Side-chain recognition at a nanobody interface with ferrous iron transport protein A

The target was ferrous iron transport protein A, a small protein associated with iron uptake in prokaryotes. Its site comprised a helical patch around Arg30, Leu31 and Met34, strands bearing Ile55 and Gln62 to Ile65, and a loop carrying Leu48 and Phe49.

Target sequence: MREYITLAELPAGKRARIIGIHGGHRARLRLYSMGIREGIEIKKLSGLFHRGPSIIEVGNAQIAIGFGIARRILVEVLE

The binder was a 125-residue nanobody whose CDR3 initially paired with the target's backbone and touched the helical patch, while framework residues and CDR2 met the loop.

Starting nanobody: QVQLVESGGGVVQTGDSLMLSCTVSGHTSGISSMGWFRQTPRKQREFVAAIKRSGDTPIYGNSVKGRFTVSRDNAKNMVYLRMNSLKPEDTAVYFCAVLVPLGPDSPDGIEKVYWGQGTQVTVSS

This is the structural model for those sequences.
């Protein structure tokens, strides 16, 4: 049985692979337009507050993803 | 497209106060959140404070709560950090950050993050 967590739950500083994006259609299309999709690797940057946005690094860009969306993105933690 | 310039850093004594300012210029329309992070060598950036465009819900990191106050001036595109009761543990490079909407659909919570170059704060014993 594989264990995935949400982007919102991913600890700061960790790298992860996006497994699924389960949310509103507009949010999915916006992420896809930026190259953020299933299979890519991201890094969660440090130090956000409870239920705050998740700031991720993808390539050379840094993107803030609100809690409502981040709780619906499944990731596999990478070592 | 967006440039951030911090100012107000320096060397102070334990117990002193200091105010940091950050001026945001360039393509600034619709900036949703502004805030501050800090970093010491060999550590990842730590969240310090953030404030939304409305200005009514400031959020603070646990280590600074009660001592630091964040505020913003939407007309001037500035964000401030007033730091009271400074301790040696507050010594760090302080970075201003803003969240910028990616377009008309920005309310869906996907925004670009821009960082300043950082300003050094050193608190002596």

All structures and effects on binding described here came from computation rather than experiment. Each mutant was made from the incumbent, the best design so far, and compared with it. Residues are numbered sequentially along each chain, without an antibody numbering scheme.

1. Ile110 to His, in CDR3, ranked far worse. The isoleucine had rested against the target's Ala27, Arg30, Leu31 and Ile69, whereas the mutant could not be placed reliably. A flat, polar ring probably suited this largely nonpolar patch poorly.

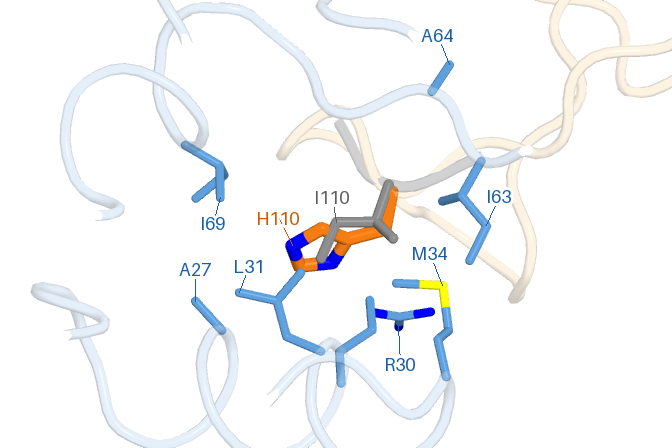
Ile110 to His near target Ala27, Arg30, Leu31 and Ile69, with the old side chain gray, the new one orange and target residues blue. Throughout, dashed lines are the polar contacts of just the one model drawn; the discussion ignores those that don't recur across predictions.

2. Leu99 to Phe with Asp108 to Ile, both in CDR3, brought a large predicted loss. Phe99 kept leucine's contact with target Ala64 and added Ile55, while position 108 remained peripheral. However, the binder's Phe47 and Ile59 lost target Phe49, and its Phe37 exchanged Leu48 for Ser46. The larger ring may have disturbed the fit, but neither replacement was tested alone.

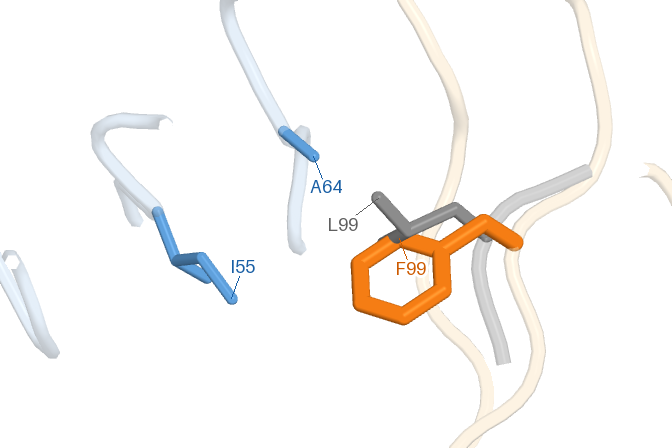
Leu99 to Phe beside target Ile55 and Ala64.

3. Gly109 to Arg, in CDR3, left the ranking essentially unchanged. Both residues made a backbone hydrogen bond with target Gly66, an interaction that requires no side chain. Arginine added no contact, and framework Trp115 stopped packing against target Gln62. The incumbent was retained.

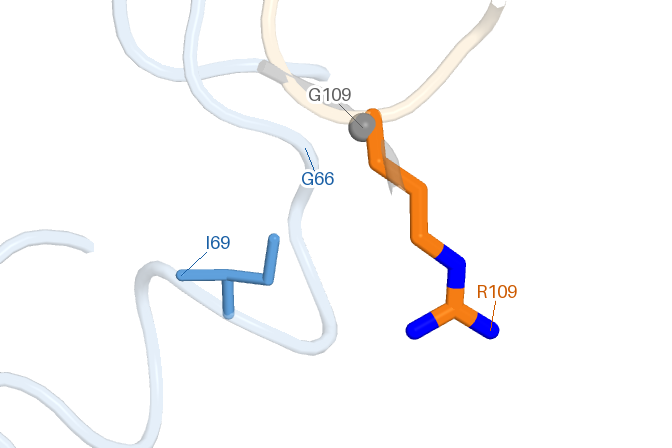
Gly109 to Arg near target Gly66 and Ile69.

4. With Leu102 to Asn, in CDR3, the modelled interaction became weaker. Leucine had touched target Arg30 and Met34, but asparagine reached only Met34. Although the binder's Pro107 gained a contact with target Arg26, a polar amide was probably a poor cover for methionine and the hydrocarbon stem of arginine.

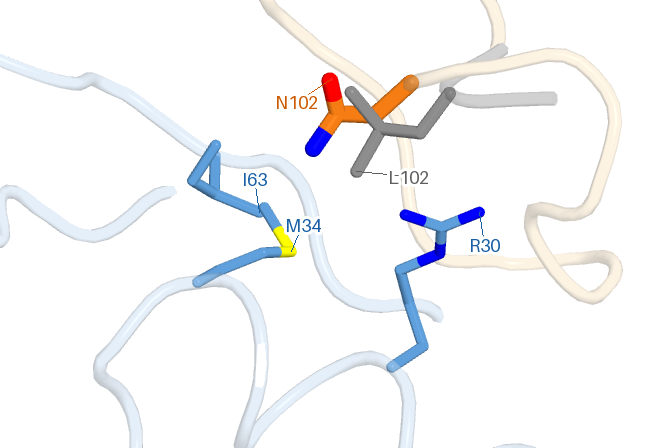
Leu102 to Asn beside target Arg30 and Met34.

5. Ile110 to Phe together with Glu111 to Asn was predicted to bind far worse. The original CDR3 pair had supplied packing on the helical patch and a backbone hydrogen bond to target Ala64. No dependable model of the mutant complex emerged, so crowding by the ring was only a possibility, and the two effects could not be separated.

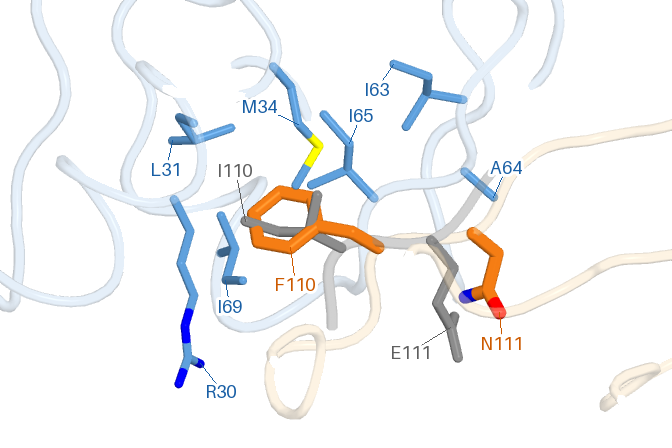
Ile110 to Phe and Glu111 to Asn near target Arg30, Leu31, Ala64 and Ile69.

6. Ile110 to Met also produced a large predicted loss. Methionine still met target Arg30, Leu31 and Ile69, and traded Ala27 for Met34, so the contacts did not explain the drop. Nonpolar character alone was evidently insufficient, and isoleucine's compact, branched shape may have mattered.

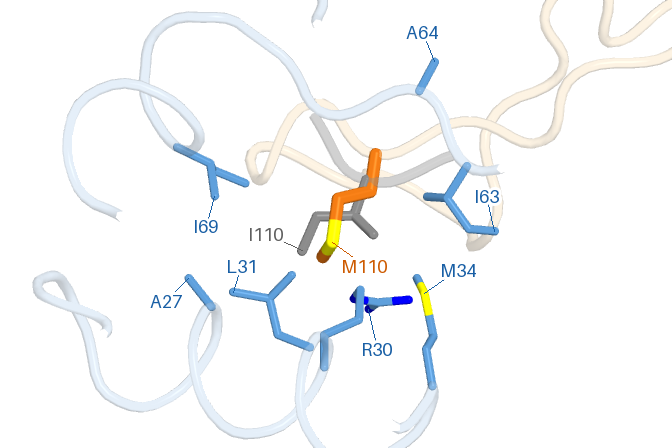
Ile110 to Met among target Ala27, Arg30, Leu31, Met34 and Ile69.

7. Glu111 to Phe ranked better and became the incumbent. The backbone hydrogen bond with target Ala64 survived, and the new residue also packed against that alanine. Nearby, the binder's Asp108 gained a hydrogen bond to the backbone of target Gly68. An aromatic ring probably covered this nonpolar strand surface better than a carboxylate, which is costly to remove from water.

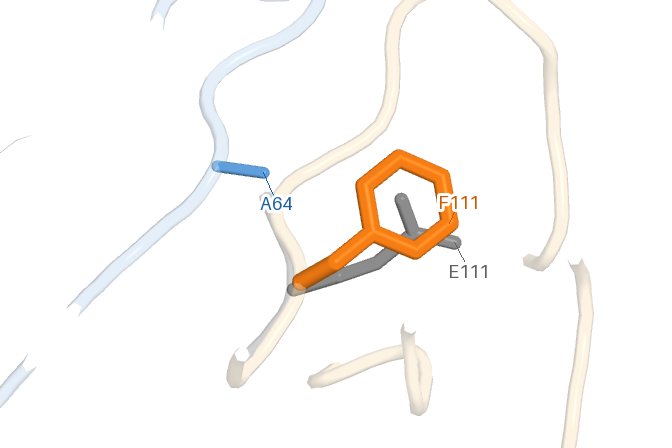
Glu111 to Phe beside target Ala64.

8. Gly109 to Ile weakened the modelled interaction. The backbone bond to target Gly66 persisted without any new side-chain contact, but the bond from binder Asp108 to Gly68 disappeared, and packing around target Phe49 was rearranged. Since arginine had been tolerated earlier, branching next to the backbone was a likelier problem than size.

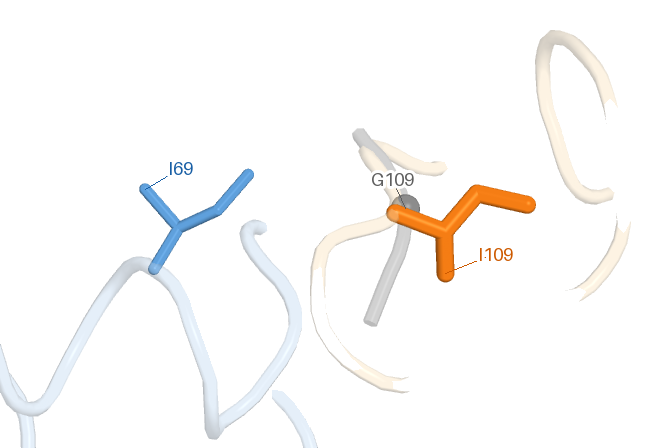
Gly109 to Ile near target Ile69.

9. Leu99 to Gly was predicted to bind worse. Leucine had lain against target Ala64, while glycine made no lasting contact. Removing the side chain presumably left a gap and may have loosened the base of CDR3.

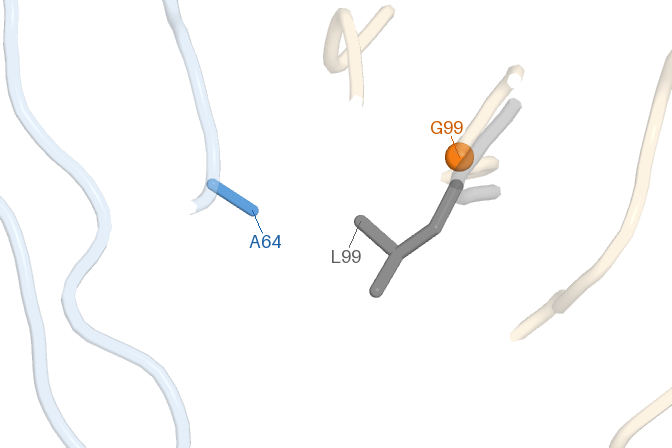
Leu99 to Gly near target Ala64.

10. Ser33 to Tyr in CDR1, combined with Ile59 to Arg in CDR2, gave a predicted gain, and both were carried forward. The binder's serine had made no stable contact, but tyrosine reached target Phe49. Arginine touched that same residue, as isoleucine had. Added aromatic packing was a plausible cause, although this mutant could not apportion the credit.

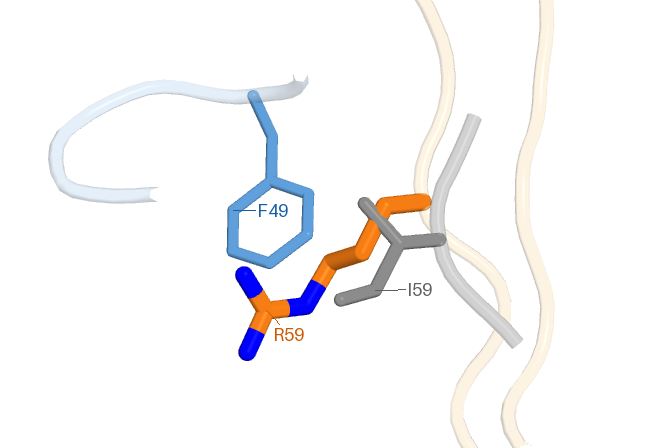
Ile59 to Arg beside target Phe49.

11. Gly103 to Trp, in CDR3, strengthened the modelled interaction and gave a new incumbent. Where glycine had offered no persistent contact, tryptophan lay against target Arg30 and Met34. The binder's Asp105 also formed a salt bridge with Arg30, and Ser106 a hydrogen bond to it. The broad indole ring suited both target side chains and may have helped organize these neighboring polar interactions.

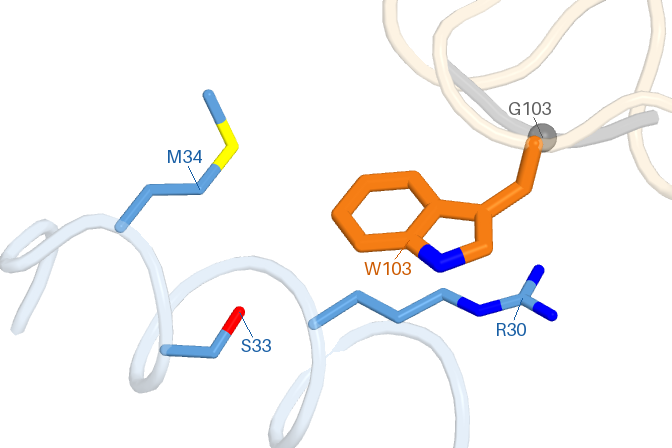
Gly103 to Trp near target Arg30, Ser33 and Met34.

12. Arg59 to Ile with Trp103 to Asp ranked worse. Position 59 still touched target Phe49. Asp103 made a salt bridge with target Arg30, but the tryptophan's packing was gone, as were the bonds from binder Asp105 and Ser106 to that arginine. The new charge pair may merely have displaced an existing one, though the reversion at 59 could also have contributed.

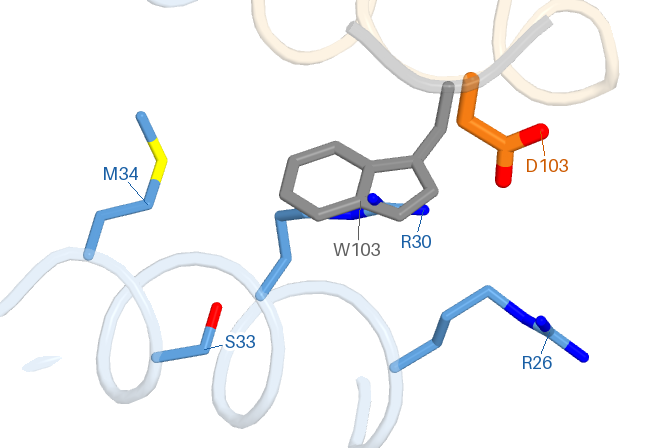
Trp103 to Asp near target Arg26, Arg30 and Met34.

13. Arg59 to His made no appreciable difference to predicted binding, and arginine stayed. Either side chain packed against target Phe49, suggesting that a full positive charge was unnecessary at this CDR2 position.

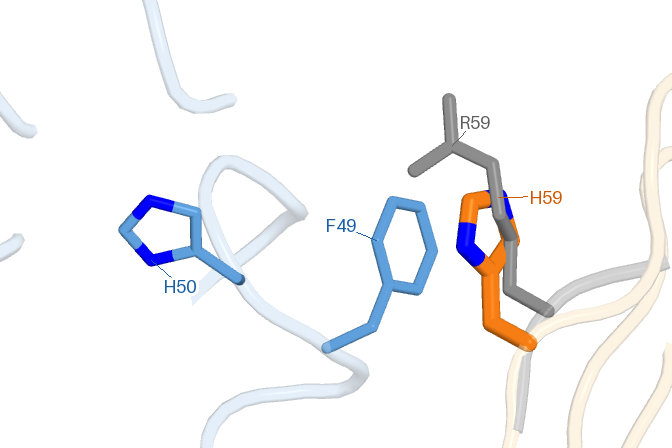
Arg59 to His near target Phe49 and His50.

14. Leu99 to Met with Phe111 to Pro made the modelled interaction far weaker. Met99 kept target Leu48 and Ala64 but exchanged Pro53 for Ile55. Phe111 had packed on Pro53 and Ala64 and hydrogen-bonded to the latter, whereas proline touched only target Met34. The nanobody shifted, with its Leu102 now pairing with the backbone of Ala64 and Gly66. Proline lacks an amide hydrogen and could have broken the original pairing, but its effect was not isolated.

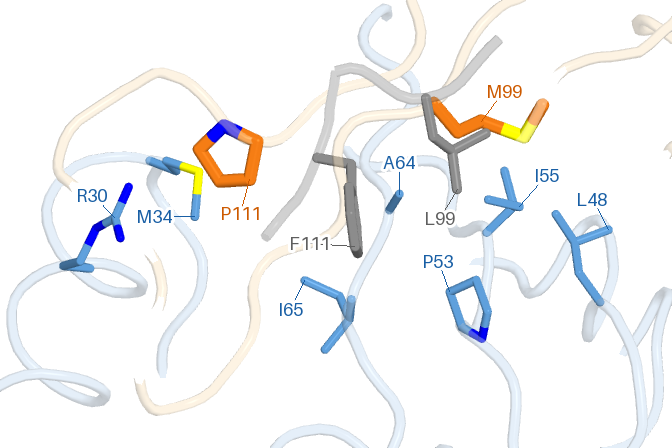
Phe111 to Pro and Leu99 to Met near target Met34, Pro53, Ile55 and Ala64.

15. Ile110 to Asp resulted in a predicted loss. In this incumbent, isoleucine touched target Leu31 and Met34, and aspartate retained only Met34. It formed no salt bridge with nearby target Arg30, again suggesting that the position called for closely fitting nonpolar contact.

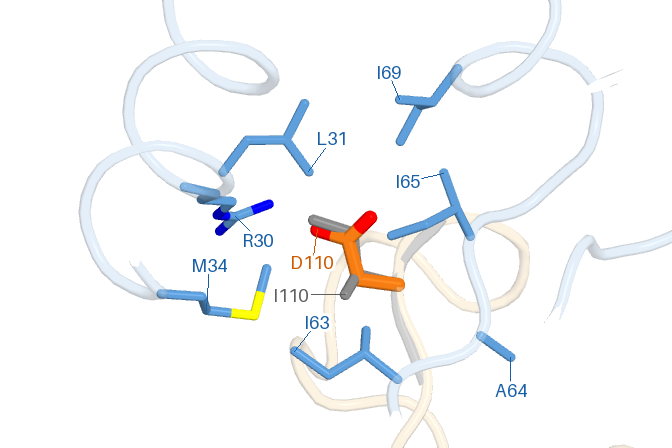
Ile110 to Asp near target Arg30, Leu31 and Met34.

16. Arg59 to Phe ranked level with the incumbent, which was kept. Contact with target Phe49 continued, and the extra aromatic ring brought no evident advantage. The similar results for arginine, histidine and phenylalanine hinted that Tyr33 had supplied the gain in mutant 10, although it was never introduced alone.

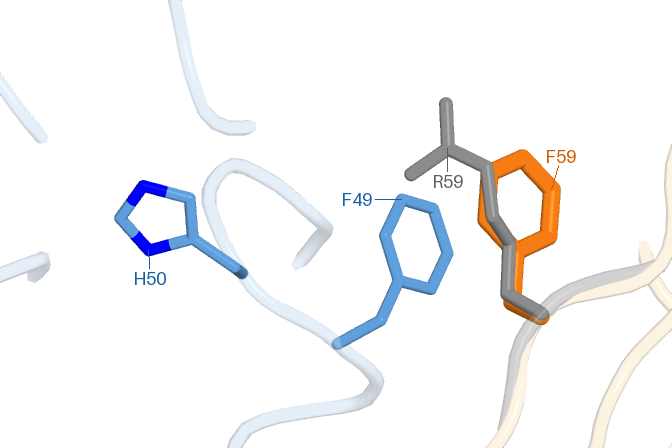
Arg59 to Phe near target Phe49 and His50.

The best design overall was mutant 11, carrying Ser33 to Tyr, Ile59 to Arg, Gly103 to Trp and Glu111 to Phe. It ranked far better than the starting nanobody, and its interface was predicted with confidence.

Final nanobody: QVQLVESGGGVVQTGDSLMLSCTVSGHTSGISYMGWFRQTPRKQREFVAAIKRSGDTPRYGNSVKGRFTVSRDNAKNMVYLRMNSLKPEDTAVYFCAVLVPLWPDSPDGIFKVYWGQGTQVTVSS

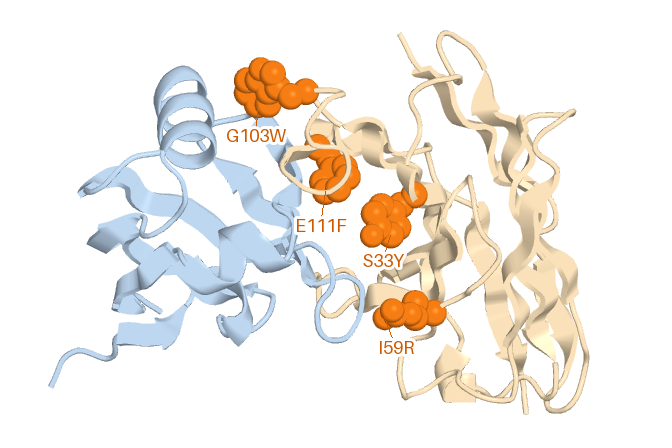
The final complex, with the target pale blue, the binder pale orange and side chains that differ from the start as orange spheres.

For this target, the predictions favored nonpolar coverage around an intact backbone pairing. Binder positions 109 and 111 hydrogen-bonded to target Gly66 and Ala64, with glycine or arginine acceptable at 109 and phenylalanine preferred to glutamate at 111. Leu99 and Val113 added packing on the strand surface. The helical patch was best served by branched Ile110, nonpolar Leu102 and aromatic Trp103, with Asp105 pairing with target Arg26 and Arg30. The target's Leu48 and Phe49 loop was covered by binder Tyr33, Phe37 and Phe47, while position 59 accepted varied side chains.

The predictions argued against every substitute tried for Ile110, even methionine, and against isoleucine at 109, glycine at 99 and asparagine at 102. Proline at 111 and aspartate at 103 also merited caution, although each was tested only alongside another replacement.